The problem at this site is how to grip a surface that offers several kinds of chemistry side by side. The target, a bacterial EthD family reductase, presents a loop rich in nonpolar residues, helices carrying both charged side chains and small alanines, and a stretch of strand. A binder has to cover the greasy parts while finding partners for any polar groups it buries. Here the binder is a 125-residue nanobody. All the structures and changes in binding below come from computation, and none has been measured.

Target sequence: MFKVIGIIKRPLGMDFDAFKTWWLTEHAPKVKQWPGLVKYTINLCTTPDQPFDGVAEVWFETRAAMDAVFDTPQGQYARAGATATASSLVILLSEEHPIVT

Starting nanobody: QVQLVETGGGLVQAGGSLRLSCAASGRTSNIVRTAWFRQAPGTEREFVALIIWDGFTYYADSVKGRFVISRDNDKNMAYLQMNSLKSEDTAIYYCGAVVLTPGIVRVPGEGYEYWGQGTQVTVSS

Backbone model:
């Protein structure tokens, strides 16, 4: 499978609990609307002192669907929200290689 | 490029109100976050409030319920309405902005790419 990975740190001035609430309640519903999305997971850091606050993972069956997602209105809408909120944002377009299933 | 200019600072008595304005010029259509910070002498910049492009707002605990951030996209303006002012609110107030960048996005530094020169707010007791 293919995966969009978003690595996010909260904006300067927002505490971790407020950021978690924003991500789960404001941002995640936008990502759920992505065309071709088959699975979606948010991984929140378990401690506040890490270089980032969490990692989003969005699965696609095909590379074509993954590569096109940010050309869709839904993909652009969610990316704008992540950019607007993050103090640091990294987006990876990746191919998943399961090692242990 | 984006340029930011703050206005509306001044001297006010405790319990009074002020409205700060942040005027943006240049390529303003790409601004996705605007925020207010403040700095008193001998301290680091302190977060006050932010507004993002979809209208979501967040406030520092010290100003929550007293300050209101807003924007007018047609005028490329952001505002900070400051009510029930206290002597502790005395500071230089700065607006900052983040723009949407194509591709993989890294938000540099303090998370704001552009800053105004600041406006002084002085609250007398």
């Amino acid at each position: 499978m293919f995966k969009v990975i978003g690595i996010i740190k909260r904006p300067l001035g927002m505490d971790f609990d407020a950021f978690k609430t924003w991500w789960l309640t404001e941002h995640a519903p936008k990502v759920k609307q992505w065309p071709g999305l088959v699975k979606y997971t948010i991984n929140l850091c378990t401690t506040p002192d890490q270089p980032f606050d969490g990692v989003a993972e969005v699965w696609f069956e095909t590379r074509a669907a993954m590569d096109a997602v940010f050309d869709t209105p839904q993909g652009q809408y969610a990316r704008a929200g992540a950019t607007a909120t993050a103090s640091s944002l990294v987006i990876l377009l990746s191919e998943e290689h399961p090692i242990v299933t | 490029q984006v340029q930011l200019v703050e206005t509306g600072g001044g001297l006010v008595q405790a319990g009074g109100s002020l409205r700060l304005s942040c005027a943006a010029s240049g390529r303003t259509s790409n601004i996705v976050r605007t925020a207010w910070f403040r700095q008193a002498p001998g301290t680091e910049r302190e977060f006050v409030a932010l507004i993002i492009w979809d209208g979501f707002t967040y406030y520092a605990d010290s100003v929550k319920g007293r300050f209101v951030i807003s924007r007018d996209n047609d005028k490329n303006m952001a505002y900070l309405q400051m009510n029930s002012l206290k002597s502790e609110d005395t500071a230089i107030y700065y607006c900052g902005a983040v723009v949407l960048t194509p591709g993989i996005v890294r938000v540099p530094g303090e998370g704001y790419e552009y800053w105004g020169q600041g406006t002084q707010v002085t609250v007398s007791s």

Numbering runs sequentially along each chain and follows no antibody scheme. Every substitution is in the nanobody, and each variant is compared with the parent sequence, meaning the best design up to that point.

The first variant is Y58L, in CDR2. Y58 rests against the target's M14 and A18 and hydrogen bonds to its D15. The substitution is predicted to destabilize the complex, and the model cannot place the variant reliably. Leucine is hydrophobic but shorter than tyrosine and has no hydroxyl, so it probably cannot reproduce this combination of packing and polar contact.

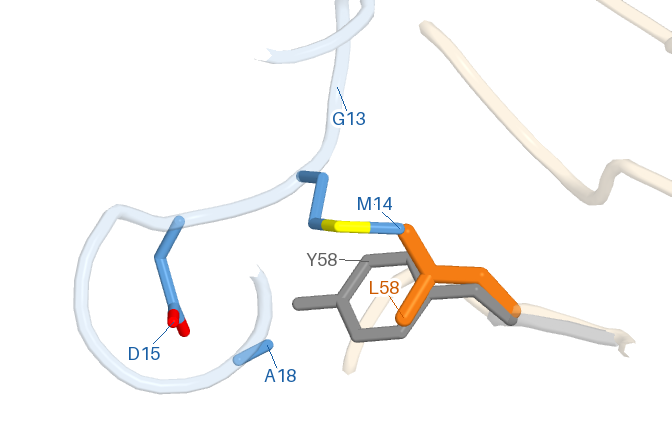
Y58L laid onto the parent's pose near target G13, M14, D15 and A18, with the old side chain gray, the new one orange and target residues blue. Each close-up shows one of several predicted models, with close polar atoms joined by dashes; the description keeps to bonds found in a majority of the models.

Y58I puts a beta-branched side chain in place of the same tyrosine, next to target M14, D15 and A18. It ranks lower than the parent sequence, with no dependable binding geometry. Isoleucine keeps its bulk near the backbone and, like leucine, has nothing to offer the aspartate.

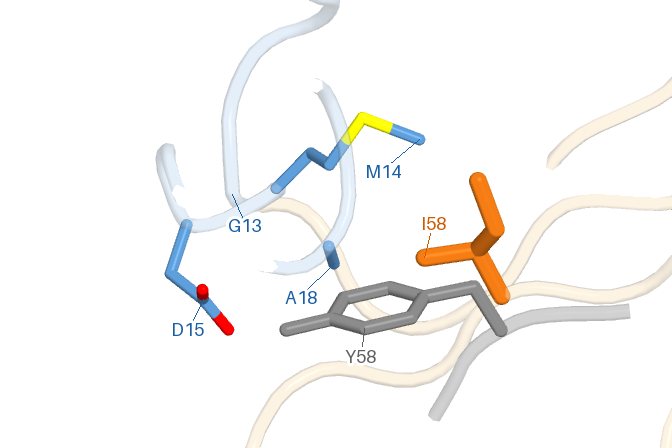
Y58I beside target G13, M14, D15 and A18.

In CDR1, R33Q replaces an arginine that hydrogen bonds to the backbone of target A84 and T85, at the end of a helix. This is computed to be unfavorable, and the variant's placement is uncertain. The C-terminal end of a helix exposes carbonyl oxygens, which suit a long, positively charged donor. Glutamine can donate hydrogen bonds too, but may lack the reach and charge.

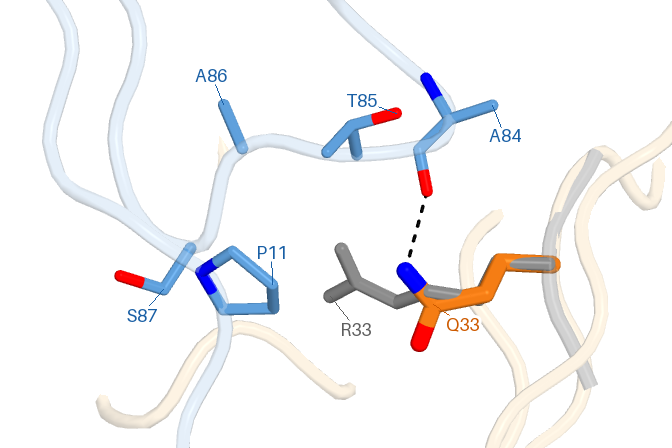
R33Q with target P11 and A84 through S87.

D54L removes the CDR2 aspartate that forms a salt bridge with target K30. The variant ranks lower and does not settle into a convincing complex. The likely cost is the ion pair, since leucine would leave the lysine's charge facing a hydrocarbon.

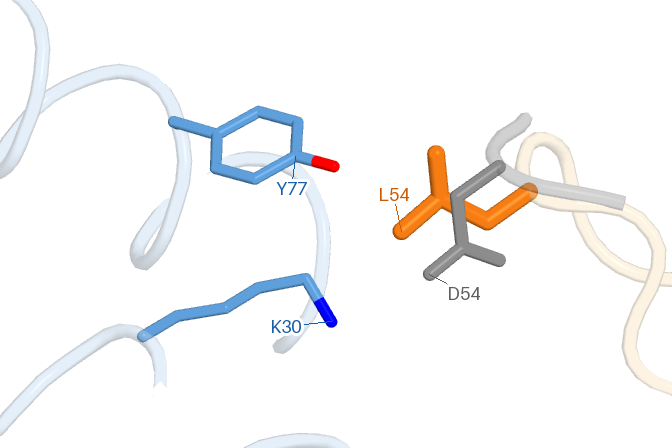
D54L next to target K30 and Y77.

Over in CDR3, L100R exchanges a leucine lying against target T83 for arginine. The prediction is that this destabilizes the complex, with no trustworthy pose to inspect. Arginine is longer and costly to strip of water, so it may fit poorly where leucine covers the helix surface. The target's nearby R79 could also repel it.

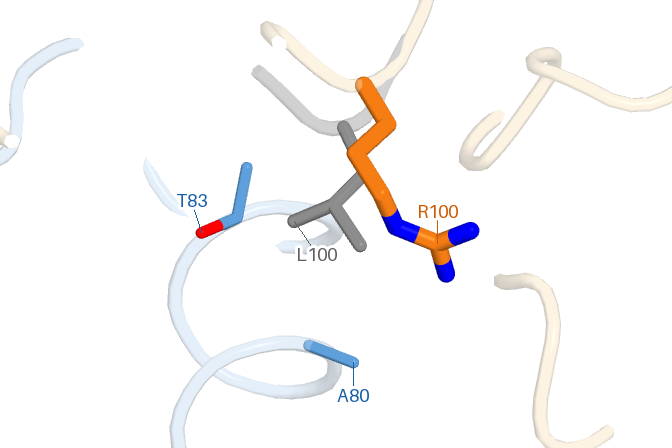
L100R facing target A80 and T83.

Y58F keeps the ring that touches target M14 and A18 and deletes only the hydroxyl, the side chain's means of bonding to D15. It is computed to be unfavorable, and its orientation on the target is unresolved. Because the chemical difference is so small, this is good evidence that the hydroxyl matters and that a ring alone is insufficient.

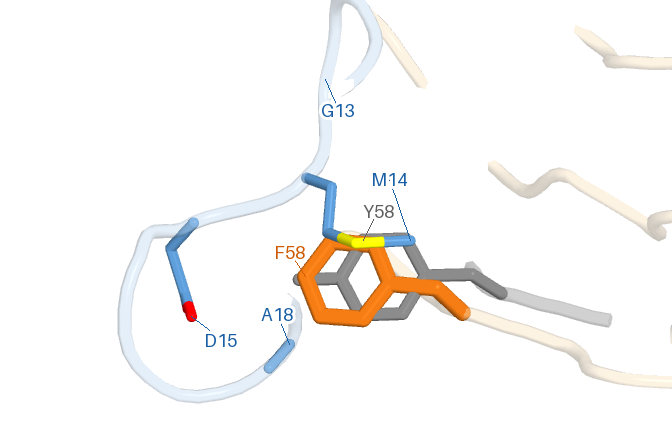
Y58F alongside target G13, M14, D15 and A18.

With R33Y, an aromatic residue takes the place of the arginine bonded to the backbone of target A84 and T85. This variant ranks below the parent sequence and yields no reliable structure of the complex. Tyrosine is long, but it is also rigid and neutral. Together with the glutamine result, that suggests the helix end favors arginine's flexible, charged donor group.

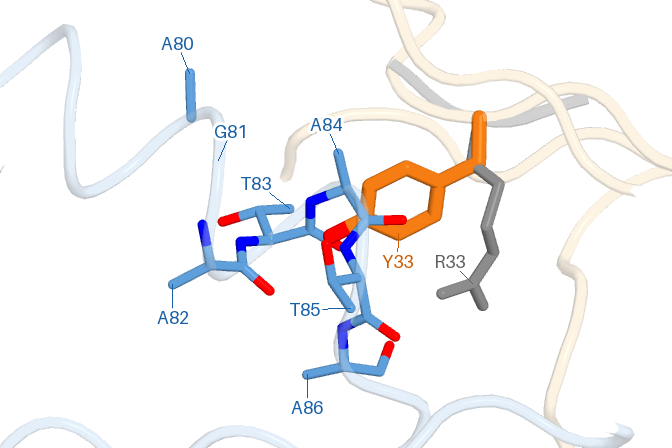
R33Y superimposed on the parent's pose, with target A80 through A86.

Y58Q offers an amide where the tyrosine meets target M14, A18 and D15. The substitution is predicted to destabilize the complex, and the model is unsure how the partners meet. Glutamine could in principle donate to an aspartate, but it has no broad, flat face for packing and may not hold its donor in the right spot.

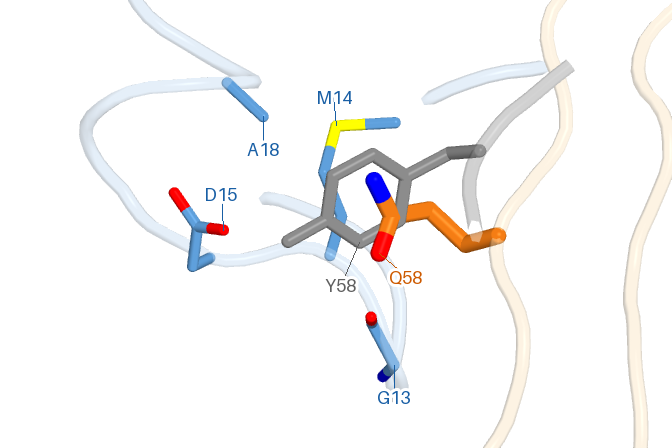
Y58Q near target G13, M14, D15 and A18.

V32L adds a carbon to the CDR1 valine that touches target A84. The calculation finds this unfavorable and gives no well-defined pose. An alanine lets a partner come very close to the helix, so there may be little room for a longer side chain. Losing valine's beta branch could also alter the loop.

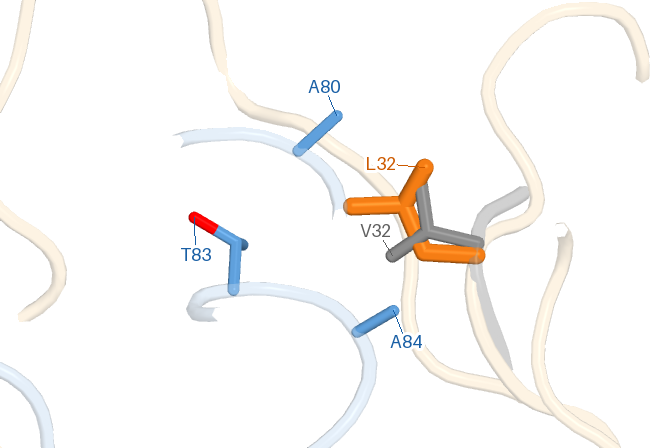
V32L against target A80, T83 and A84.

F56V shrinks a CDR2 phenylalanine that nestles against target M14, W22 and E26. It ranks lower, and the variant cannot be positioned with confidence. Methionine and tryptophan are good partners for an aromatic ring, and valine is probably too short to fill the space between them.

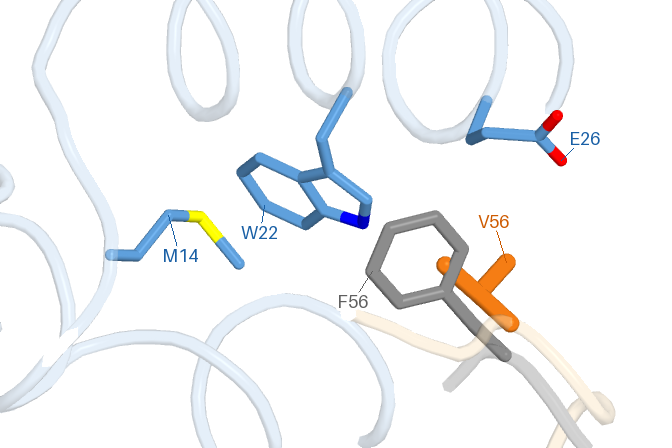
F56V among target M14, W22 and E26.

Y58D substitutes a carboxylate for the tyrosine that packs on target M14 and A18 and bonds to D15. Here the complex is predicted to be less stable, and its geometry is in doubt. Aspartate gives up both the ring and the hydroxyl donor, and would probably bring a negative charge toward that of D15.

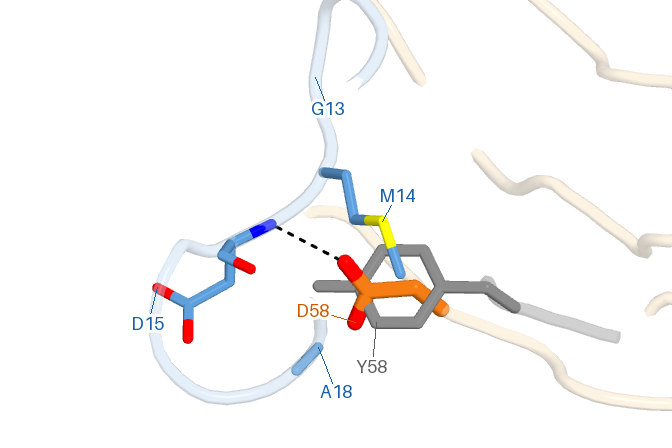
Y58D with target G13, M14, D15 and A18.

W53F trims the CDR2 tryptophan that lies across target Y77, A80, G81 and A84 and hydrogen bonds to the backbone of A80. The substitution is predicted to stabilize the complex. Phenylalanine covers the same residues, although the hydrogen bond is gone. Elsewhere, nanobody Y58 adds a bond to the backbone of target D15, and nanobody L100 now reaches target A80. Glycine and alanines make this helix face flat, and the smaller ring may let the nanobody seat against it more closely. W53F joins the parent sequence.

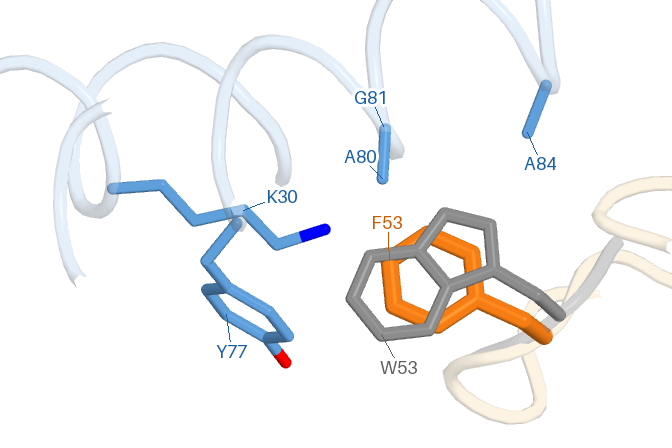
W53F with target K30, Y77, A80, G81 and A84.

Y58I is tried again on this background, where the tyrosine touches target M14 and A18 and bonds to both the side chain and backbone of D15. It ranks far lower, once more without a credible pose. Isoleucine's side chain can make neither hydrogen bond, and having phenylalanine at nanobody position 53 evidently does not compensate.

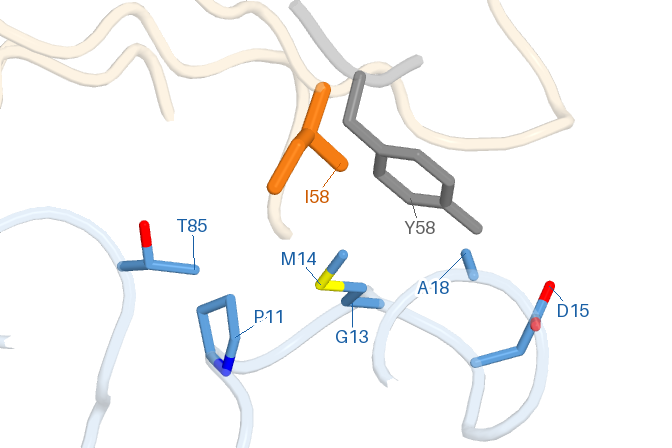
Y58I with target P11, G13, M14, D15, A18 and T85.

G109S gives a small polar side chain to a CDR3 glycine that only grazes target S87 and S88. This one is computed to be favorable. The serine just brushes S87, while nanobody R33 loses its bond to the backbone of target T85 and nanobody L50 comes away from target P11. These contacts do not explain the gain. One possibility is that serine, being less flexible than glycine, helps hold CDR3 in a suitable shape. The parent sequence now carries W53F and G109S.

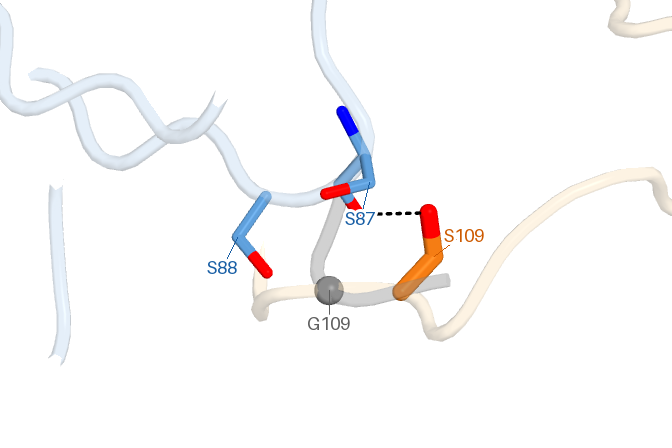
G109S close to target S87 and S88.

L100V shortens the CDR3 leucine, which at this stage touches both A80 and T83 of the target. The variant is predicted to destabilize the complex substantially. Valine keeps T83 but loses A80, and the backbone of nanobody T101 no longer bonds to target R79. The contacts of nanobody R33 with target T85 and of nanobody L50 with target P11 return, without making up the difference. Valine seems too short to span this patch, and the neighboring backbone may shift as a result.

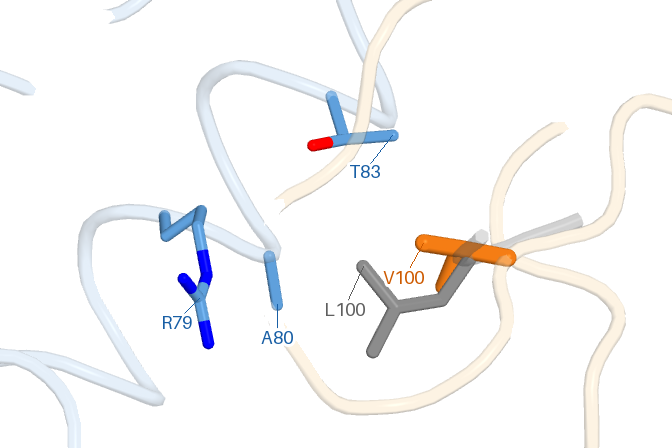
L100V beside target R79, A80 and T83.

L100I swaps the same leucine, on target A80 and T83, for its isomer. It ranks lower than the parent sequence. Isoleucine touches both residues, and nanobody L50 regains target P11, so the contacts alone do not account for the drop. With arginine and valine also unfavorable, the position appears to want leucine's particular shape, a nonpolar chain that branches farther from the backbone.

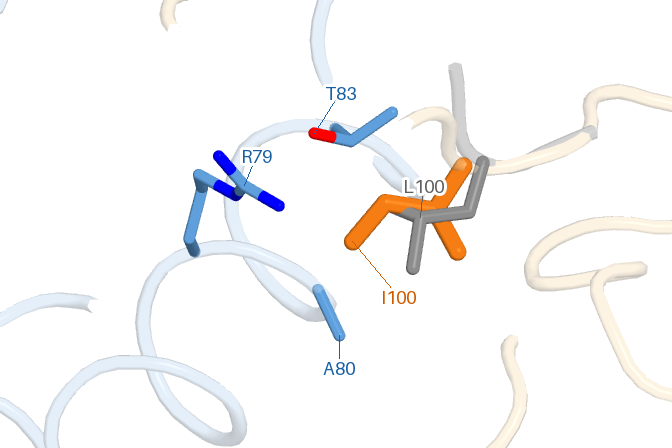
L100I beside target R79, A80 and T83.

Y58K places a positive charge where tyrosine packs on target M14 and A18 and hydrogen bonds to D15. It is computed to be strongly unfavorable, and no reliable arrangement emerges. Lysine might pair with the aspartate, but its flexible chain is a poor stand-in for a ring. All the replacements tried here fit the view that the site needs an aromatic face and a hydroxyl together.

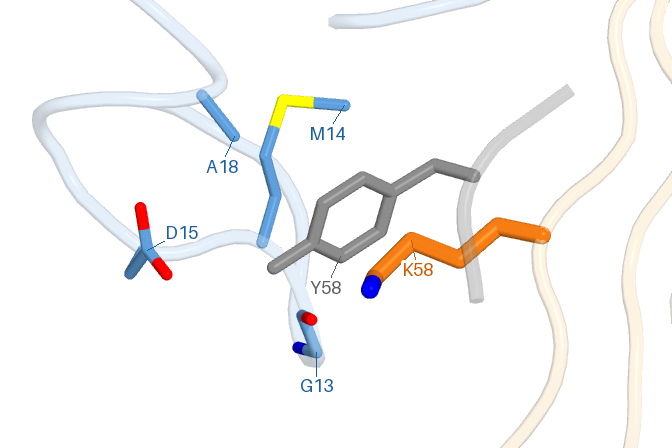
Y58K near target G13, M14, D15 and A18.

Y112L changes a CDR3 tyrosine that makes no consistent contact with the target. The variant ranks higher. Leucine does not engage the target either, but nanobody I52 now packs against target T85, and nanobody V107 against I91 and L93 on the target's strand. The effect is probably indirect, with the smaller residue letting CDR3 rearrange so that the valine meets a hydrophobic patch. Y112L is kept alongside W53F and G109S.

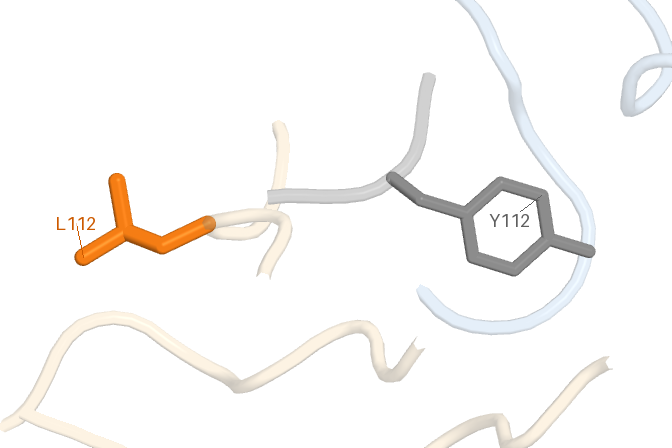
Y112L, with the previous nanobody laid onto the new pose and no target residue near enough to draw.

S29D introduces a negative charge at a CDR1 serine that has no lasting contact with the target. It ranks about level with the parent sequence. The aspartate also stays clear of the target, so it presumably has little to gain or disrupt. The substitution is not carried forward.

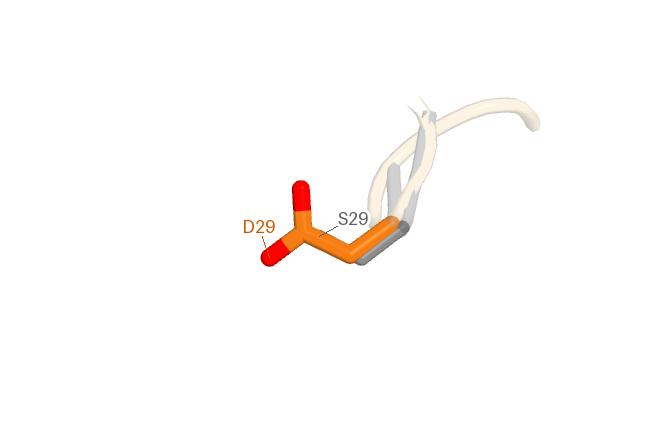
S29D, with no target residue close enough to be shown.

The best design overall combines W53F, G109S and Y112L. It ranks far higher than the starting nanobody, and its interface is modelled with confidence.

Final nanobody: QVQLVETGGGLVQAGGSLRLSCAASGRTSNIVRTAWFRQAPGTEREFVALIIFDGFTYYADSVKGRFVISRDNDKNMAYLQMNSLKSEDTAIYYCGAVVLTPGIVRVPSEGLEYWGQGTQVTVSS

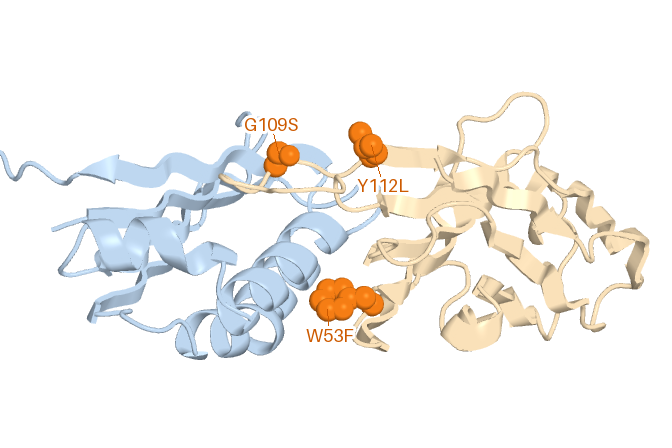
The final complex, with the target pale blue, the nanobody pale orange and the side chains that differ from the start as orange spheres.

Taken together, the predictions favor a binder that places aromatic rings on the target's nonpolar patches and answers the polar groups beside them. In CDR2, that means tyrosine at 58 for target M14, A18 and D15, a large ring at 56 for target M14, W22 and E26, and an acid at 54 for target K30. Along the helix from target Y77 to T85, they favor phenylalanine over tryptophan at nanobody position 53, compact valine at 32, leucine at 100, and arginine at 33 to bond to the backbone at the helix end.

The rest of the modelled interface includes contacts that were not tested by direct substitution. Framework residues F37 and F47 cover target L12 and G13, and nanobody I52 touches target A84 and T85. In CDR3, V105, V107 and P108 together pack against target F70, R79, I91 and L93, the backbone of S109 bonds to target T83, and E110 bonds to target S88 and the backbone of L89. Serine at 109 and leucine at 112 are favored, possibly through the shape they give this loop.

What the predictions argue against is removing either the ring or the hydroxyl of nanobody Y58, shrinking F56, lengthening V32, or giving up the charged partners R33 and D54. They also disfavor charge or beta branching at nanobody position 100, where even a swap between isomers is computed to weaken binding.